# Swaps in a minibinder for a NUMOD4 domain-containing protein

The target is a NUMOD4 domain-containing protein from Chryseobacterium.

Target sequence: MYQPTIKDTLSTNIESFPGEIWSDIPGYKDRYMISNYSRVKSIIYERSGKVNIIKKSYSSGKYKVTLICKRGKRKNPLCGRLCATVFLRPPEENEVVRYLDGNCRFDVVSNLRWTSKKDSTKEAFANRRFPANHGTGDLNGMAKLSPSKVLEIRKSFGEGIKQKDLASQYGVAQVSIQKIVSGKTWKNIN

Starting binder sequence: SRLEELIEEMKEEYKEDIEAFLKEGISPIIAYNQALLIFLIERGVSQKDRHEASDLIIKIVRRQQ

Computed backbone of the complex, before any changes:
């Protein structure tokens, strides 16, 4: 069995991946199909020999696709929401897609489930910085750092190690490294 | 139940694939759900039953953590 990757879900290669299954999109019969990889293909010009995978657009942290109905009206649905609708079930009122691994870029059906907006908000809030935990040095990225690690970061930066590499090495966002090396954060340590 | 029987049949049919996924470091929830949803779609299982089976396998996997 083949395990899909994010790279696969972004591919515009017309050939199907192993285990990729195509289905009609409700309201777009004879125009668009979607796969369990959340890939959308246009079949509008199939009689002319033209079938192509629509390139996803990245907006607000998630992938979207542009669909055009017969009368020319455009919609830009979330790829993951379309995929869950077709391959799992239609949403109930106020449901949104939860990405089981927390990565909204991985919109294969095996990573998707329906969740309520209230539960989605509770999970996001519980998994993010809390007001009580949003103090200096105890935030998600900053909580991974210590005075000694901050000093190591500053030394390594002075030796020519790139901010991108330091972010990866210490498991923090690159902007956190930028603030550390510029002195915007952790000002009172040597 | 019918869904539990399908899940056990899926686990036996895809046992080696799931074990390989786990050895590669793929999350157990993703590995089982990937195999389950392919198995059910190939057998023409309804959307309602696919969704219910996916919820069940997620609960089973989380309980074993």
């Amino acid at each position: 069995m083949y395990q899909p990757t994010i790279k696969d879900t972004l591919s515009t290669n017309i050939e199907s991946f192993p285990g990729e299954i195509w289905s009609d999109i409700p309201g777009y019969k004879d125009r668009y199909m979607i796969s369990n990889y959340s890939r959308v293909k246009s079949i509008i010009y199939e009689r002319s020999g033209k079938v192509n995978i629509i390139k996803k657009s990245y907006s607000s942290g998630k992938y979207k696709v542009t669909l055009i109905c017969k009368r020319g009206k455009r919609k830009n649905p979330l790829c993951g929401r379309l995929c869950a609708t077709v391959f799992l079930r239609p949403p109930e009122e106020n449901e949104v897609v939860r990405y089981l691994d927390g990565n909204c870029r991985f919109d294969v059906v095996s990573n998707l489930r329906w969740t309520s907006k209230k539960d989605s908000t509770k999970e996001a809030f519980a998994n993010r910085r809390f007001p009580a935990n949003h103090g200096t040095g105890d935030l998600n990225g900053m909580a991974k750092l210590s005075p000694s690690k901050v000093l190591e970061i500053r030394k390594s930066f002075g030796e020519g190690i790139k901010q991108k590499d330091l972010a990866s090495q210490y498991g923090v966002a690159q902007v956190s490294i930028q603030k550390i090396v510029s002195g915007k954060t952790w000002k009172n340590i040597n | 139940s019918r869904l539990e029987e399908l899940i056990e049949e899926m686990k036996e049919e895809y046992k080696e694939d799931i074990e390989a996924f786990l050895k590669e470091g793929i999350s157990p929830i993703i590995a089982y759900n990937q195999a389950l949803l392919i198995f059910l779609i190939e057998r023409g299982v309804s959307q309602k039953d696919r969704h219910e089976a996916s919820d069940l396998i997620i609960k089973i996997v989380r309980r074993q953590q």

All structures and binding effects described here come from computation, not from measurement.

## Around the target's N-terminus and S110

Candidate 1. How would the binder swaps I30T and Q47I change the starting design's interaction with the target?

Prediction: They would weaken it greatly, leaving no reliable binding pose. I30, in the binder's second helix, packs against target N111, while Q47, in the third, hydrogen bonds to the backbone of target T85 and V86. Threonine offers less nonpolar surface and an isoleucine side chain cannot hydrogen bond, so either swap could be responsible.

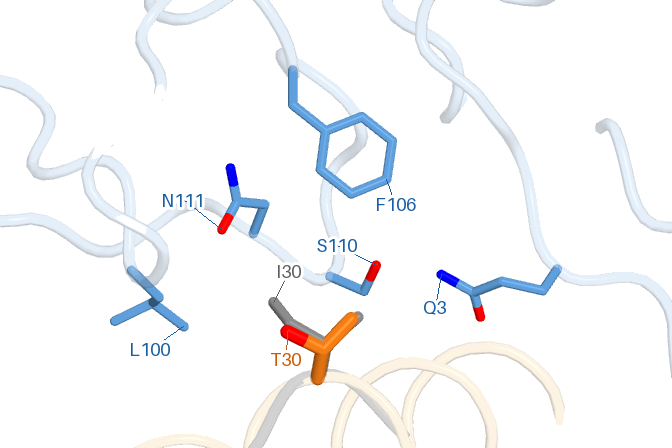
I30T overlaid on the earlier pose near target S110 and N111, with the old side chain gray, the new one orange and target residues blue. The close-ups each come from a single predicted structure, whose polar contacts are dashed; the description keeps to bonds found in a majority of the models.

Candidate 2. Will Y14R and N33R let the binder engage the target more strongly?

Prediction: No, much less strongly, and no dependable pose emerges. The binder's Y14, in the first helix, rests on target M1, and its N33, in the second, hydrogen bonds to the backbone of target S110. Long, charged arginines may suit neither the greasy methionine nor the short reach to that backbone. The starting design stays.

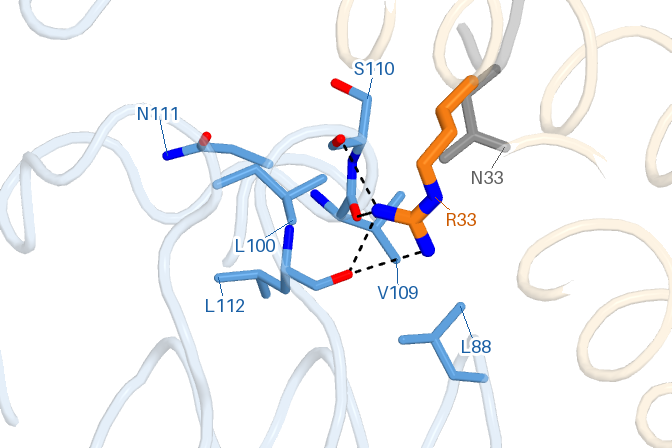
N33R near target V109, S110 and N111.

Candidate 3. Is binding gained or reduced with K15R and F21A, both in the binder's first helix?

Prediction: Gained. Binder position 15 has no lasting target contact with either side chain. The binder's F21 lies against target M1, Y2 and Q3, whereas A21 reaches only Q3. Shedding contacts does not explain a gain, though the smaller residue may let the target's N-terminus settle more comfortably. Both swaps are carried forward in the best design so far.

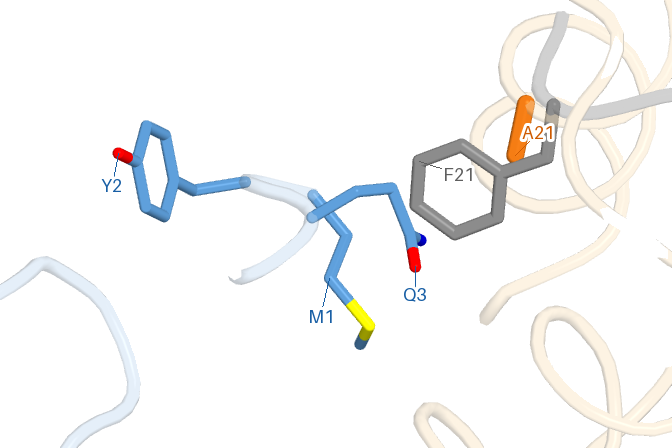
F21A beside target M1, Y2 and Q3.

Candidate 4. Do N33D and I38Q, both in the second helix, improve or worsen binding relative to the best design so far?

Prediction: They worsen it sharply, and the binder finds no convincing pose. Aspartate keeps the shape of the binder's N33 but adds a charge and cannot donate a hydrogen bond, which may matter at the target's S110 backbone. Glutamine puts a polar amide where the binder's I38 makes a nonpolar contact with target M1.

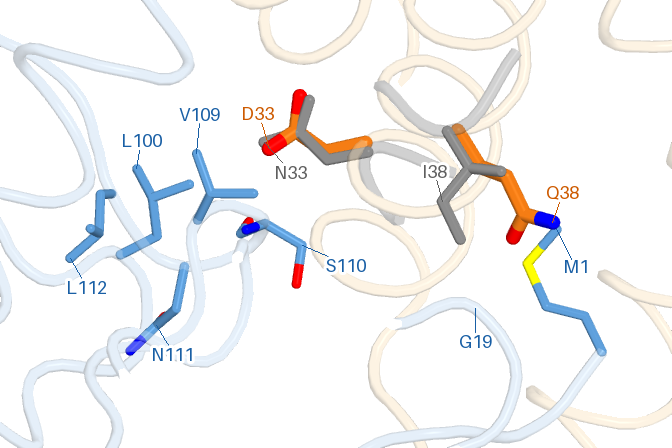
I38Q and N33D overlaid on the earlier pose near target M1, G19 and S110.

Candidate 5. What happens to binding if we go with Y14M and L37A?

Prediction: Binding gets much weaker, with no trustworthy pose. The binder's L37, midway along the second helix, packs against target L88 and V109, and alanine is probably too short to cover that hydrophobic patch. Methionine keeps binder position 14 nonpolar but gives up the ring that lies on target M1.

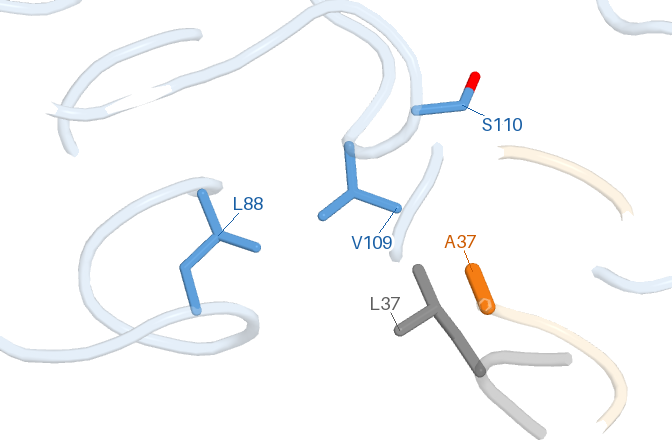
L37A beside target L88, V109 and S110.

## Along the target's V86 to R89

Candidate 6. How would H51R and D55G, in the binder's third helix, change the interaction?

Prediction: They would weaken it severely, and the pose becomes uncertain. In the best design so far, binder H51 packs on target L88 and R89, while binder D55 just grazes target R113. The pair adds a positive charge and removes a negative one near these target arginines, which may cause repulsion. Glycine also tends to loosen a helix.

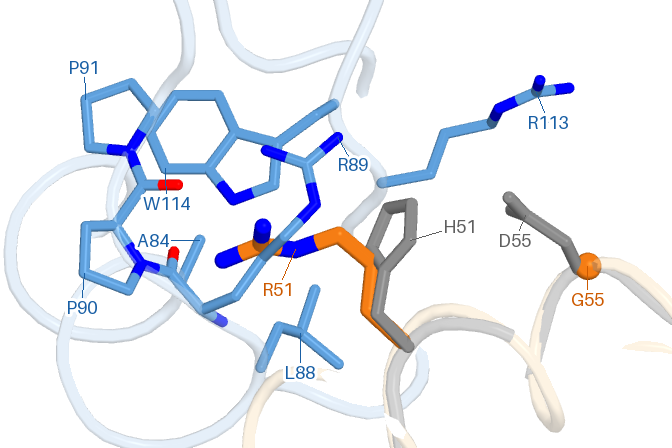
H51R and D55G overlaid on the earlier pose near target L88, R89 and R113.

Candidate 7. Will N33S and Q47A make the binder hold the target more tightly?

Prediction: No, far less tightly, with no settled pose. The binder's Q47 now hydrogen bonds to the backbone of target V86 and leans on target L88 and R89. Alanine lacks both the amide and the length for that. Serine may likewise be too short to keep the bond from binder position 33 to the target's S110 backbone.

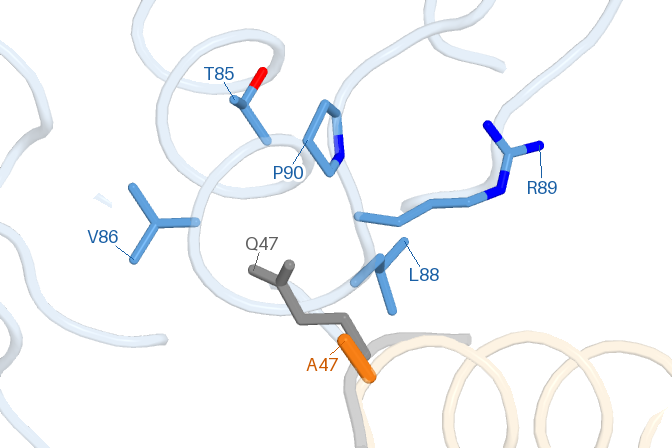
Q47A near target V86, L88 and R89.

Candidate 8. Is binding gained or reduced with I38H and Q47K?

Prediction: Reduced. The binder's K47 keeps the glutamine's bond to the target's V86 backbone and its packing on L88 and R89. Binder H38 still meets target M1 and adds G19. Elsewhere, binder Q34 reaches target M1, and binder H51 packs and hydrogen bonds with target W114. These contacts do not explain the decline, although a positive charge near target R89 or a polar ring against M1 could carry a cost.

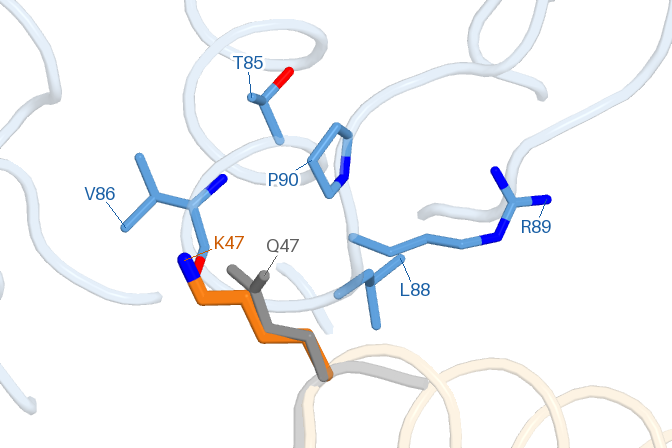
Q47K near target V86, L88 and R89.

Candidate 9. Do L37Y and R50I improve or worsen binding?

Prediction: They worsen it greatly, and no clear pose is found. Tyrosine may be too bulky for the space that binder L37 fills against target L88 and V109. Isoleucine cannot reproduce the hydrogen bond from R50, in the binder's third helix, to the backbone of target F87. Either loss could account for the result.

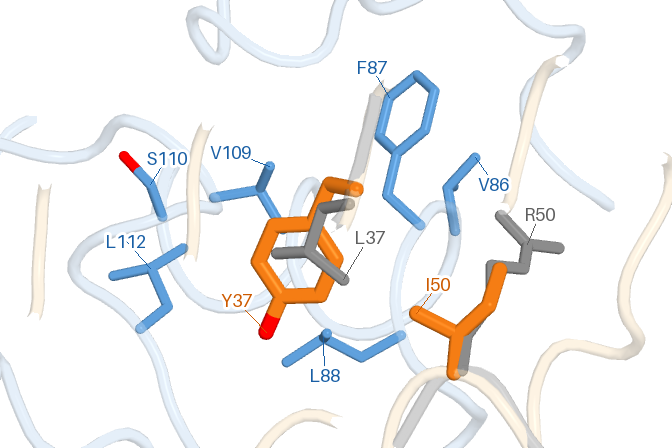
L37Y and R50I overlaid on the earlier pose near target F87, L88 and V109.

Candidate 10. What happens to binding with Q34V and Q47M?

Prediction: It falls steeply, without a reliable pose. Q34, in the binder's second helix, packs on target P4 and S110 and hydrogen bonds to S110. Valine is shorter and cannot make that bond. Methionine roughly matches the length of binder Q47 but has no donor for the target's V86 backbone, suggesting that polar groups matter at one or both sites.

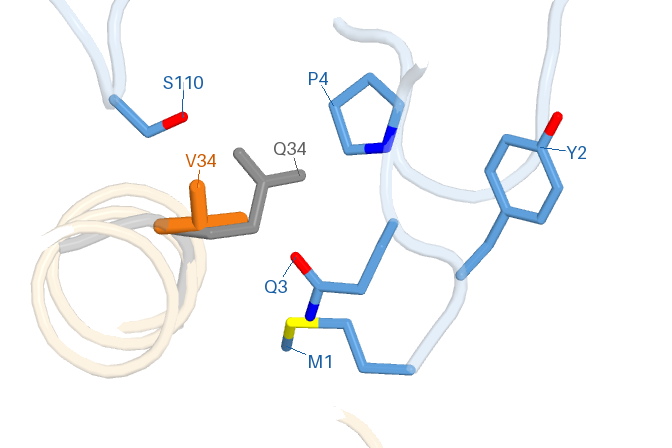
Q34V overlaid on the earlier pose near target P4 and S110.

## The binder's second helix and its neighbours

Candidate 11. How would N33S and R63K change the interaction?

Prediction: They would weaken it greatly. The binder's S33 still touches target S110 but loses the backbone bond, bonding to target R113 instead. Binder S54 and I58 also pick up R113, and binder Q34 meets M1. However, binder I30, Q34 and H51 lose their packing on target N111, S110 and L88, respectively. Position 63, near the binder's C-terminus, makes no steady contact either way, so N33S is the likelier cause, though it is not tested alone.

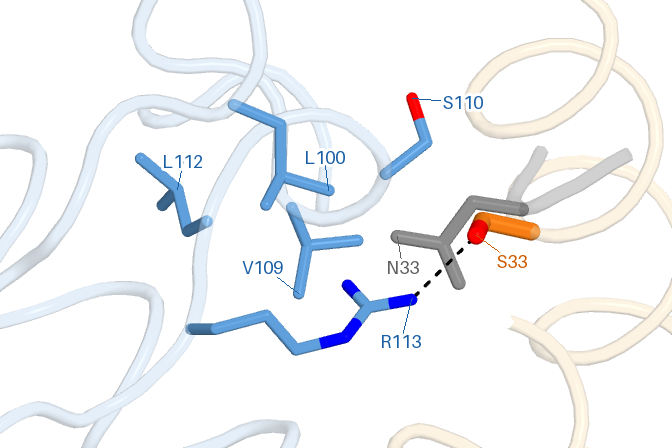
N33S near target S110 and R113.

Candidate 12. Will A31Q and I38M, both in the second helix, let the binder engage more strongly?

Prediction: No, much less strongly. The binder's A31 only brushes target Q3, and glutamine merely brushes M1 and Q3. Binder M38 packs on target G19 instead of M1, the binder shifts position, and its A21 loses target Q3. Compact, branched isoleucine may seat the target's N-terminus better than flexible methionine does.

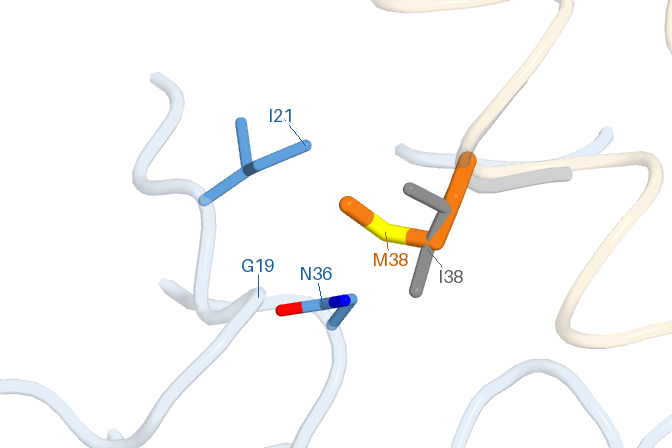
I38M near target G19, I21 and N36, with the old binder overlaid on the new pose.

Candidate 13. Is binding gained or reduced with L3Y and I38A?

Prediction: Greatly reduced, with no credible pose. L3, early in the binder's first helix, has no sustained contact with the target, so any effect there is probably indirect. Alanine removes most of the side chain that binder position 38 sets against target M1. Every replacement of I38 so far accompanies a decline, though always alongside another swap.

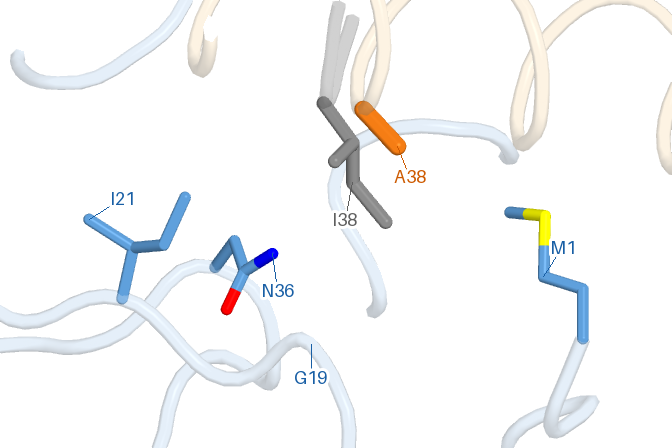
I38A near target M1, G19 and I21.

Candidate 14. Do Q34H and H51Y improve or worsen binding?

Prediction: They improve it. The binder's H34 keeps the packing on target P4 and S110, adds M1, and trades the hydrogen bond to S110 for one to the backbone of target Y2. Binder Y51 keeps target L88 and R89, extends to R113 and W114, and hydrogen bonds to the W114 backbone. Binder S54 and I58 also engage target R113, while binder Q47 lets go of R89 and binder R62 is no longer close to the like-charged R113.

Both new rings combine a broad packing surface with a polar group, which plausibly suits sites that mix side chains with exposed backbone. Their separate shares are unknown, and both are carried forward in the best design so far.

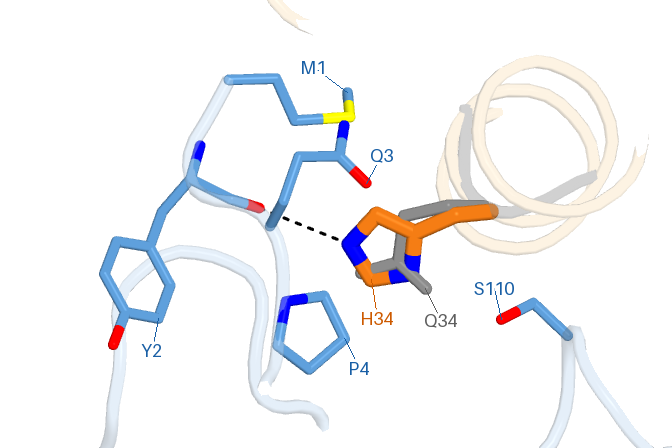
Q34H near target M1, Y2, P4 and S110, with the old binder overlaid on the new pose.

## Near the target's Q3, I21 and R98

Candidate 15. What happens to binding if we add I26T and S27P, in the loop between the binder's first two helices?

Prediction: Nothing really; it is roughly unchanged. Binder T26 packs on target Q3 as isoleucine does, and neither serine nor proline at binder position 27 holds a target contact. The loop seems to tolerate a more polar and a more rigid residue. The best design so far stays.

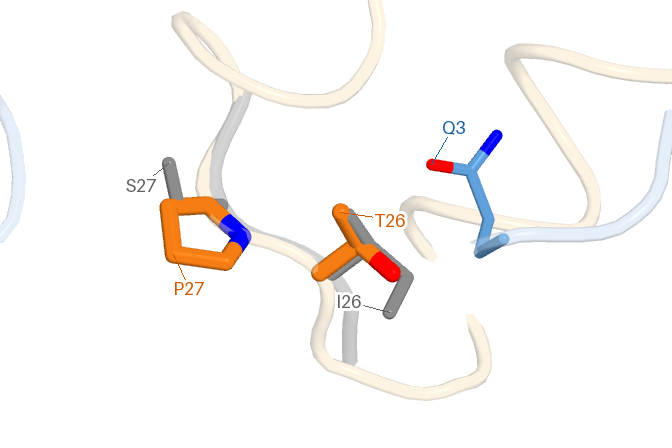
I26T and S27P near target Q3.

Candidate 16. How would L22K and E42Q change the interaction?

Prediction: They likely wouldn't change it. Position 22, in the binder's first helix, makes no steady contact as leucine or lysine. Position 42, in the second, only skims target I21 whether charged or neutral. Binder I30 gains packing on target S110 without evident benefit, and the swaps are not kept.

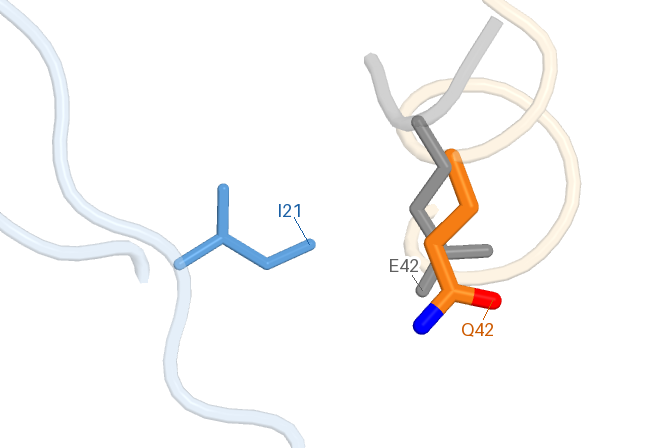
E42Q near target I21.

Candidate 17. Will I26K and R62E let the binder engage the target more strongly?

Prediction: No, about as strongly. Binder K26 still packs on target Q3. R62, late in the binder's third helix, sits near the like-charged target R98; glutamate removes that pairing but forms no lasting contact of its own. Binder I30 adds packing on target D101 and F106. The apparent repulsion may cost little, and these swaps are not kept either.

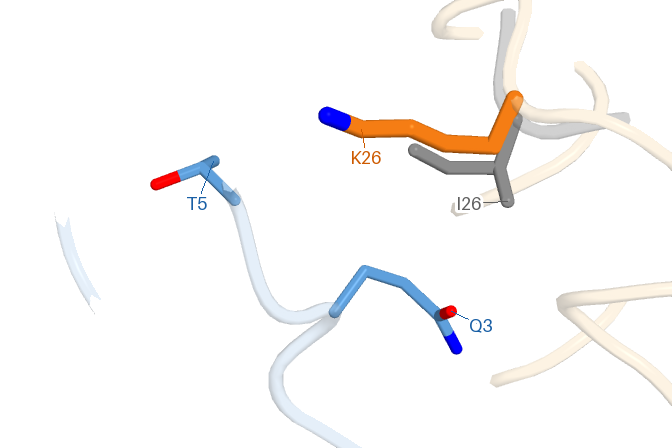
I26K near target Q3 and T5.

## The whole interface

The best design overall is candidate 14, which carries K15R, F21A, Q34H and H51Y and is predicted to bind far better than the starting design.

Final binder sequence: SRLEELIEEMKEEYREDIEAALKEGISPIIAYNHALLIFLIERGVSQKDRYEASDLIIKIVRRQQ

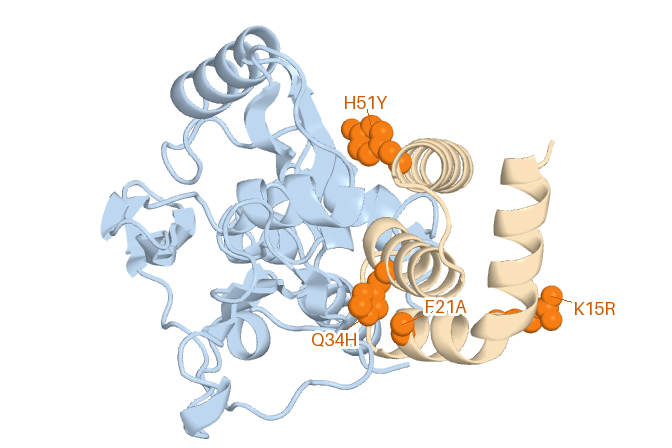
The final complex, with the target pale blue, the binder pale orange and side chains that differ from the start shown as orange spheres.

Because the swaps come in pairs, each preference at a single position is an inference. The predictions favor nonpolar packing around target M1, supplied by the binder's Y14 and I38, and a leucine at binder position 37 against target L88 and V109. A small residue suffices at binder position 21.

They also favor side chains that reach the target's backbone: binder D17 to M1, N33 to S110, Q47 to V86 and R50 to F87. Rings that both pack and hydrogen bond appear to suit binder positions 34 and 51, with histidine at the target's N-terminus and tyrosine spanning target L88 to W114. Nearby, binder S54, D55 and I58 meet target R113 through a hydrogen bond, a salt bridge and packing.

Binder positions 22, 26, 27, 42 and 62 look tolerant. The predictions argue against replacing the binder's Y14, N33 or I38, resizing its L37, stripping the hydrogen-bond donors from its positions 47 and 50, or adding positive charge near target R89 and R113.